# A nanobody against a helical protein surface

The site on this target, a Required for excision 1-B domain containing protein from Neopterygii, mixes oily and charged side chains along its helices. A binder has to cover the oily ones without stranding the charges.

Target sequence: MMVPTDSKSLIQRFYHLQSERLETYRLFEEGHEAYLRTGPHYDFDHYRQLVHEITQAFCGISKEVLEIKGRLHHEFDRPDLSEHIEKLQSKEKEKLELTARLQLARQQAQDHPEDEDWQEKIQEIKHEIIKNKEALSEIMQDFKYDSEECD

Starting nanobody: QVQLVESGGGLVQAGGSLRLSCAASGRTSSLDVMGWFRQAPGKEREFVAAIEVSLDRIYYADSVKGRFTISRDNAKNTVYLQMNSLKPEDTAVYYCAADDGSSIVALDPRFYKYWGQGTQVTVSS

Structure prediction before any mutation:
Amino acid sequence: MMVPTDSKSLIQRFYHLQSERLETYRLFEEGHEAYLRTGPHYDFDHYRQLVHEITQAFCGISKEVLEIKGRLHHEFDRPDLSEHIEKLQSKEKEKLELTARLQLARQQAQDHPEDEDWQEKIQEIKHEIIKNKEALSEIMQDFKYDSEECD
Amino acid sequence: QVQLVESGGGLVQAGGSLRLSCAASGRTSSLDVMGWFRQAPGKEREFVAAIEVSLDRIYYADSVKGRFTISRDNAKNTVYLQMNSLKPEDTAVYYCAADDGSSIVALDPRFYKYWGQGTQVTVSS
Repeated sequence: MMVPTDSKSLIQRFYHLQSERLETYRLFEEGHEAYLRTGPHYDFDHYRQLVHEITQAFCGISKEVLEIKGRLHHEFDRPDLSEHIEKLQSKEKEKLELTARLQLARQQAQDHPEDEDWQEKIQEIKHEIIKNKEALSEIMQDFKYDSEECD
Repeated sequence: QVQLVESGGGLVQAGGSLRLSCAASGRTSSLDVMGWFRQAPGKEREFVAAIEVSLDRIYYADSVKGRFTISRDNAKNTVYLQMNSLKPEDTAVYYCAADDGSSIVALDPRFYKYWGQGTQVTVSS
């Protein structure tokens, strides 16, 4: 366990947590793809365990990010950086919702290949995910700019 | 070992409002997610809204965003669904659901262990 003692160390830890978040999404997507291949007799027990583990990982990441947000504000007088993290967490919550909606839509499309509505829903959700990723990228750019403003 | 009881359903004209309540009893201190699903005649049960404590997230189905609001009173172990701008297609039996663990796929009914018996909501033209 590392206990950061300056704002630079906190910012480095924050970037590491964001990298862990990206890896967690990759594992979740890979596991869902494997789950879909077990259809039409889906291995739901295995998927449930995957969701449990992924949920615990996201919860741990979010708790540490929120701790960093609080310390930047209260210990290092950086409410500007804290505000960026607040915006980030809001968009990350949206991303989790979109990911779950995509997973269910993909299962529905696989179960009902004749129903074009599910294919249209999948494309709509993918578009929303792209918009979300663009917003996340902008927030991270603003954070980086502001964090490098002070020497 | 958790029981969920819905209330607040009824008949309302299109454009109107209703507030559903779901009181949880039993071993409720472990509940981390509570939500609402609905089922219209001849259709599959569909997700409406959910609120999660550990992930600090609230979810809505696209069809209800902007019109419905979910909230939770932890002191009363009660979750609410404020339904505004109701449409005839909102007509359904509304079910409260809950689970001990957070789930990033809270819109999937298969992740909820506890279910209420449902309350009828009917929206007339």

All structures and binding outcomes here come from computation, not measurement. Residues are numbered sequentially along each chain, not by an antibody scheme. Each design makes one replacement in the baseline, the best nanobody so far.

## CDR3 along the helices

Problem: The binder's G101 has no steady contact with the target. Does G101→E make a stronger partner than the starting nanobody?

Solution: Yes, a stronger one is predicted, and it becomes the baseline. The glutamate hydrogen-bonds to target H52, probably helping by reaching a polar group that glycine cannot.

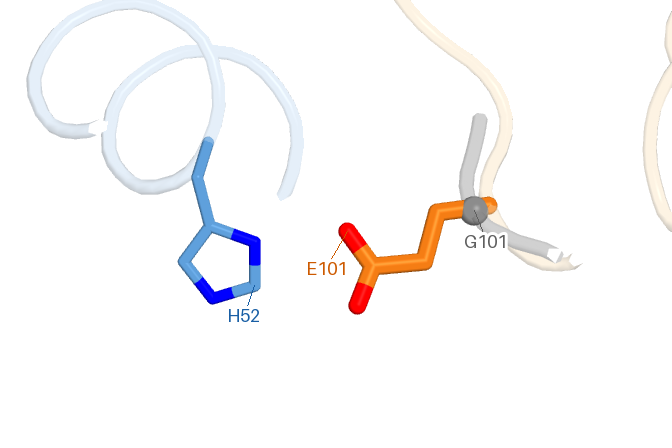
G101→E beside target H52, with the old residue in gray, the new one in orange and the target in blue. Only one of the repeated predictions is pictured each time, with dashes for its possible hydrogen bonds; the discussion ignores those that don't recur across predictions.

Problem: The binder's V105 rests against target V51 and A100. How does V105→M change binding?

Solution: It boosts predicted binding and is carried forward. Methionine keeps both contacts and adds target F28 and L104, so its longer, flexible chain seems to fill this hydrophobic space better.

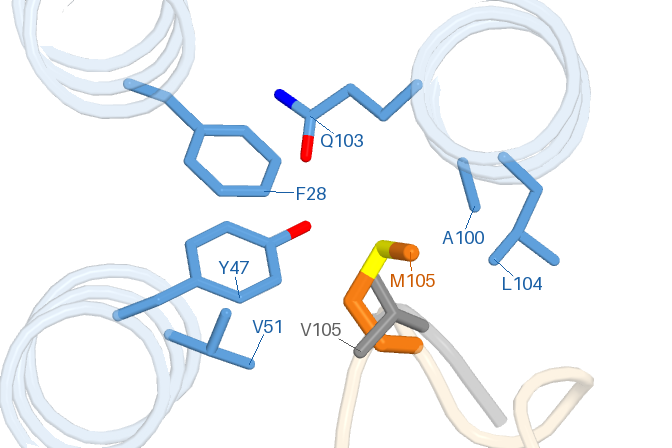
V105→M among target F28, Y47, V51, A100, Q103 and L104.

Problem: The binder's L107 lies against target A100, R101 and L104. How does L107→Y compare with the baseline?

Solution: Its predicted affinity falls short, so leucine stays. Tyrosine retains only target R101. Elsewhere, binder D56 loses its backbone hydrogen bond and salt bridge to target K93, and binder K65 its salt bridge to target E97. The ring may be bulky enough to shift the nanobody.

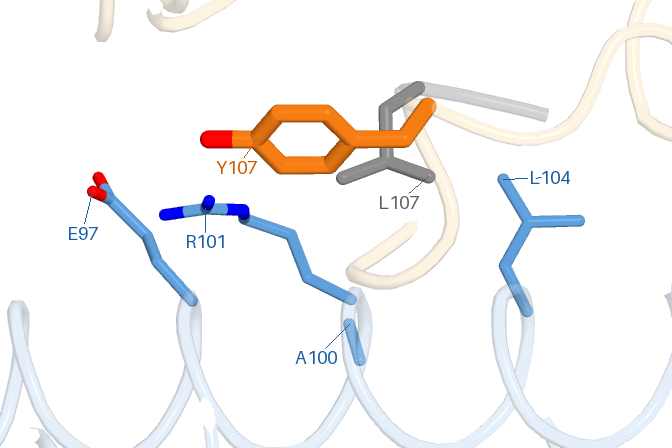
L107→Y near target E97, A100, R101 and L104.

## CDR2 and the later part of CDR3

Problem: In CDR2, the binder's R57 leans on target K93, another positive residue. Does binding get better or worse with R57→D?

Solution: Most likely neither, by prediction, and the baseline stands. Aspartate forms a salt bridge with target K93 and binder L55 gains target F58, but binder L107 loses target L104. The changes may cancel, and an exposed salt bridge often adds little.

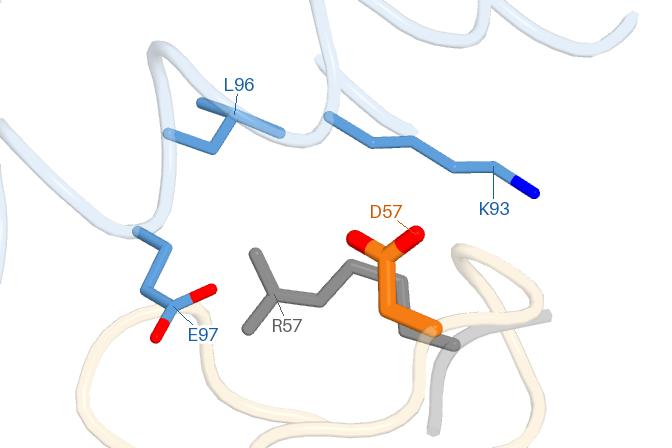
R57→D near target K93, L96 and E97.

Problem: The binder's D108, in CDR3, sits against target L104. Would D108→M bind less well than the baseline?

Solution: No, it is expected to bind about as well, and is not kept. Methionine only grazes target F44, Y47, L104 and Q107, apparently burying little. Binder M105 also loses target L104, and binder R110 its hydrogen bond to target Y35.

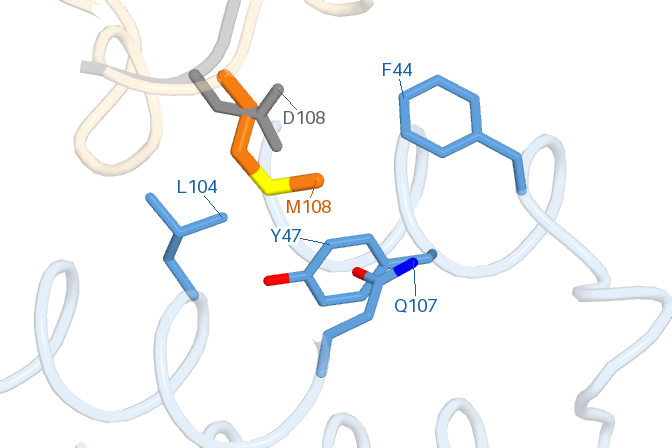
D108→M near target F44, Y47, L104 and Q107.

Problem: The binder's R110 hydrogen-bonds to target Y35 and lies against target F44. Could R110→L weaken the interaction?

Solution: Yes, a weaker interaction is predicted, so arginine remains. Leucine still meets target F44 but cannot hydrogen-bond, and a new salt bridge from binder D99 to target R48 does not compensate. This spot seems to prefer a long side chain with a charged tip.

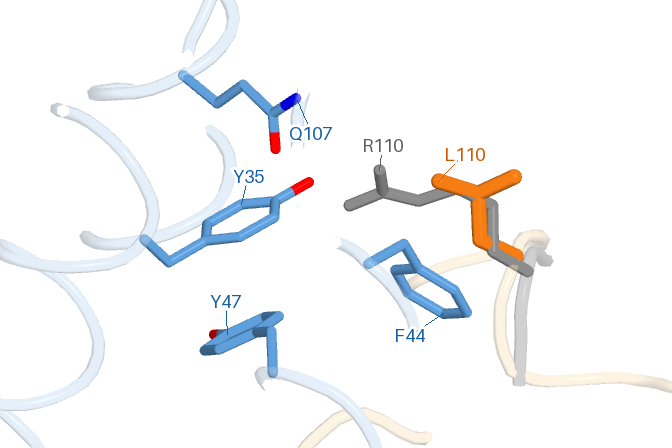
R110→L near target Y35, F44, Y47 and Q107.

Problem: The binder's F111 nestles among target F44, Y47, R48 and V51. Does F111→I give the target a stronger partner?

Solution: No, an equivalent one in the model, and the baseline is unchanged. Isoleucine merely brushes target R48, and the salt bridge from binder K65 to target E97 disappears. The contacts do not explain why this costs so little.

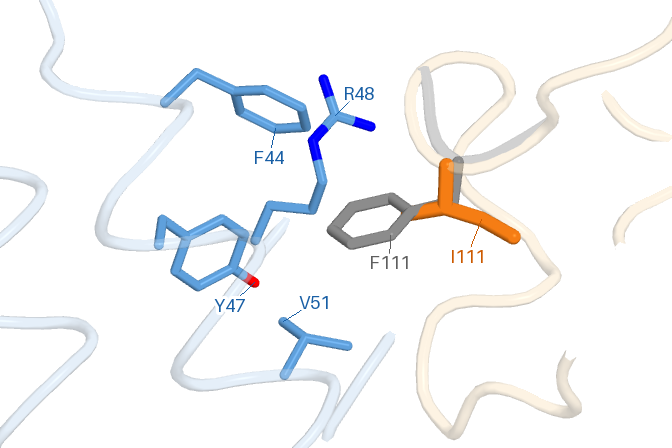
F111→I near target F44, Y47, R48 and V51.

Problem: The binder's R57 still rests on target K93. What does R57→V do to binding?

Solution: It boosts computed binding and joins the baseline. Valine contacts target K93, L96 and E97, while binder L55 gains target F58 and L96. This comes despite three lost binder-to-target links: the D56 backbone hydrogen bond to K93, the K65 salt bridge to E97 and the E101 hydrogen bond to H52. Since aspartate also removes the positive charge without a gain, closer hydrophobic packing is the likelier cause.

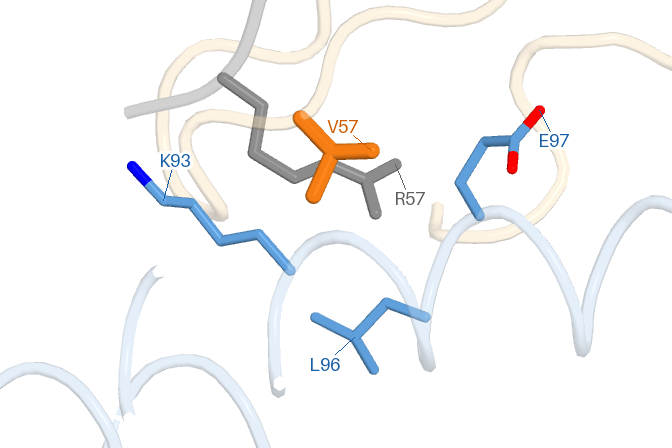
R57→V beside target K93, L96 and E97.

## The aromatic patch and the flanks of the interface

Problem: In this baseline, the binder's R110 hydrogen-bonds to target Y35 and Q107 and touches target F44. How does R110→K compare?

Solution: It closely matches the baseline's predicted affinity and is not adopted. Lysine keeps target F44 but neither hydrogen bond, while binder S102 gains one to target Q56. As both lysine and leucine lack arginine's bonds, length and positive charge may matter more than the bonds themselves.

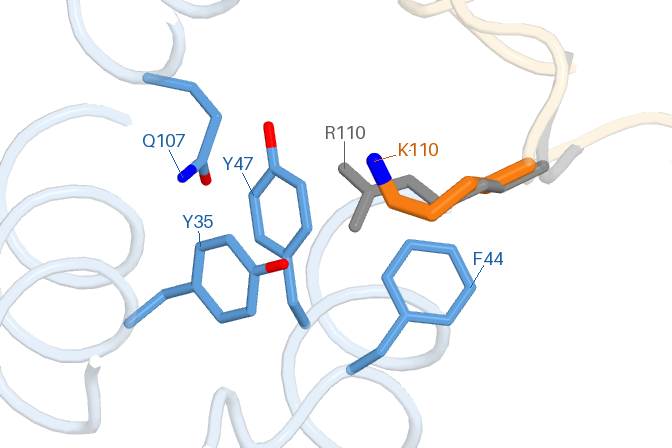
R110→K near target Y35, F44, Y47 and Q107.

Problem: The binder's S102, in CDR3, skims target T55, Q56 and C59. Is binding better or worse with S102→A?

Solution: Neither, the prediction suggests, so serine stays. Alanine lightly touches target T55 and Q56, implying that the hydroxyl contributes little.

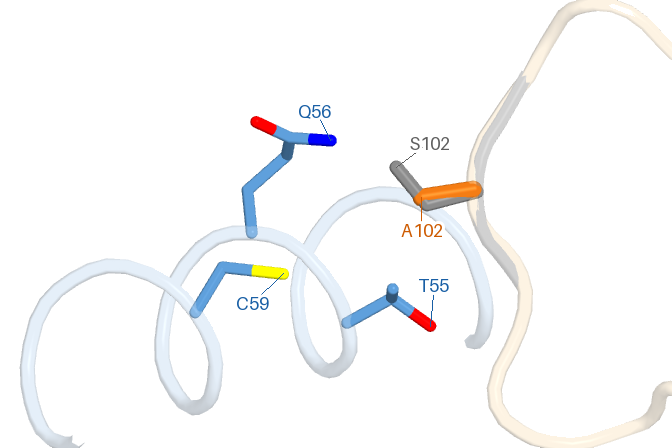
S102→A near target T55, Q56 and C59.

Problem: The binder's F111 contacts target F44, Y47, R48 and V51. Would F111→L bind less well?

Solution: No, about as well in the model, and the baseline holds. Leucine keeps all of these except target Y47. As with isoleucine, an aromatic ring appears unnecessary.

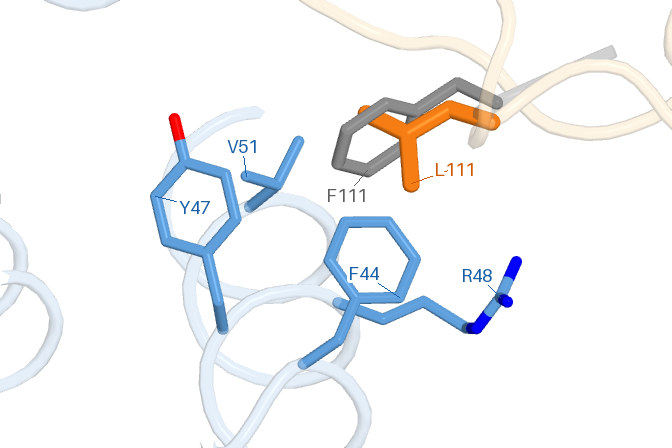
F111→L among target F44, Y47, R48 and V51.

Problem: The binder's L107 covers target A100, R101 and L104. Could L107→F weaken the interaction?

Solution: Yes, it is predicted to, and is dropped. Phenylalanine keeps all three and adds target E97, and two polar links return, binder D56 to target K93 and binder K65 to target E97. However, binder L55 and V57 both lose target L96. As with tyrosine, a ring here seems to disturb how CDR2 sits.

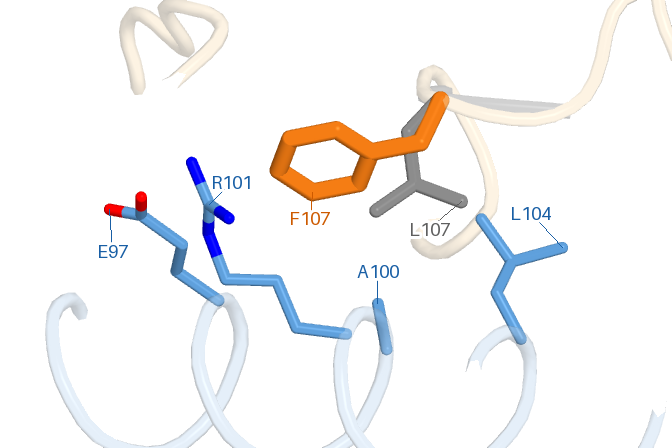
L107→F beside target E97, A100, R101 and L104.

Problem: The binder's I58, in CDR2, makes only glancing contact with target E97. Does I58→T make a stronger partner?

Solution: No, a computationally equivalent one, which is not kept. Threonine's contact is just as faint, suggesting a peripheral position. Binder D62 comes near the like-charged target E124 without evident cost.

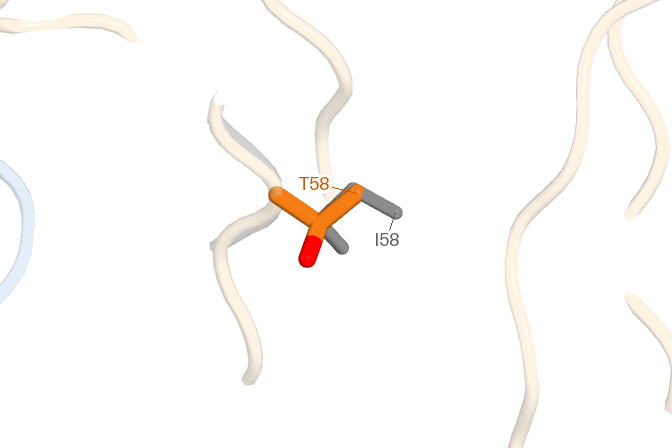
I58→T, with no target residue close enough to be drawn.

Problem: The binder's S102 sits lightly against target T55, Q56 and C59. How does S102→F change binding?

Solution: It erodes predicted binding and is set aside. The ring presses on target T55, as does binder I104, and binder I58 and Y59 gain contacts with target K93. But binder L55 loses target T55, F58 and C59. Where serine and alanine fit, phenylalanine probably crowds out this CDR2 leucine.

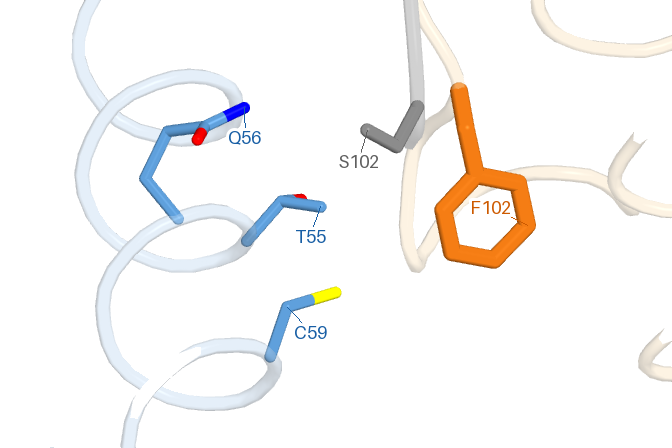
S102→F near target T55, Q56 and C59.

Problem: The binder's F111 fits against target F44, Y47, R48 and V51. How does F111→M compare with the baseline?

Solution: Its modelled affinity is much the same, so phenylalanine remains. Methionine holds all but target R48, again suggesting tolerance for varied hydrophobic shapes.

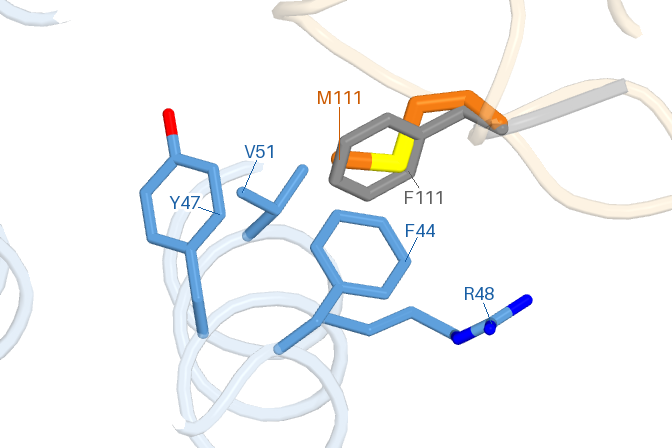
F111→M among target F44, Y47, R48 and V51.

## The whole interface

The best design carries R57→V/G101→E/V105→M. It is predicted to bind far better than the starting nanobody, with a confidently modelled interface.

Final nanobody: QVQLVESGGGLVQAGGSLRLSCAASGRTSSLDVMGWFRQAPGKEREFVAAIEVSLDVIYYADSVKGRFTISRDNAKNTVYLQMNSLKPEDTAVYYCAADDESSIMALDPRFYKYWGQGTQVTVSS

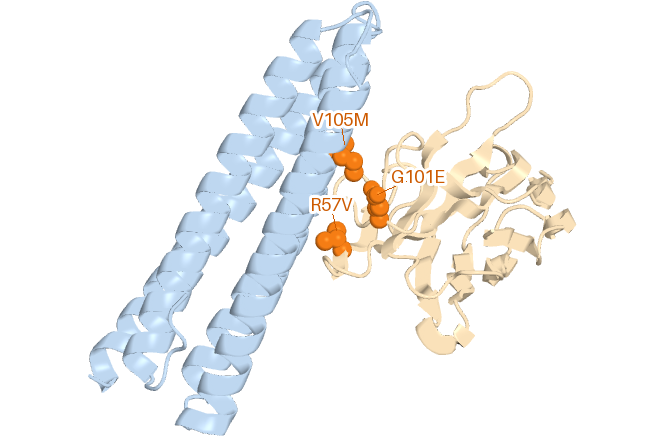
The final complex, with the target in pale blue, the binder in pale orange and the side chains that differ from the start as orange spheres.

The predictions favor a hydrophobic core. Binder L55 and I104 cover target F58 and L96, joined at L96 by a compact valine at binder 57. A flexible methionine at binder 105 ends up against target V51, A100 and Q103, and binder L107 spans target A100, R101 and L104. Binder 111, facing the aromatic patch of target F44 and Y47, accepts every hydrophobic residue tried.

Around this core, binder D56 pairs with target K93 and binder D62 with target R101 and K121, though neither is varied here. The predictions favor a long, positive side chain at binder 110, and glutamate over glycine at binder 101, although its bond to target H52 does not persist. They disfavor aromatic rings at binder 107, bulk at 102 and leucine at 110, and give little reason to add contacts that cost CDR2 its packing.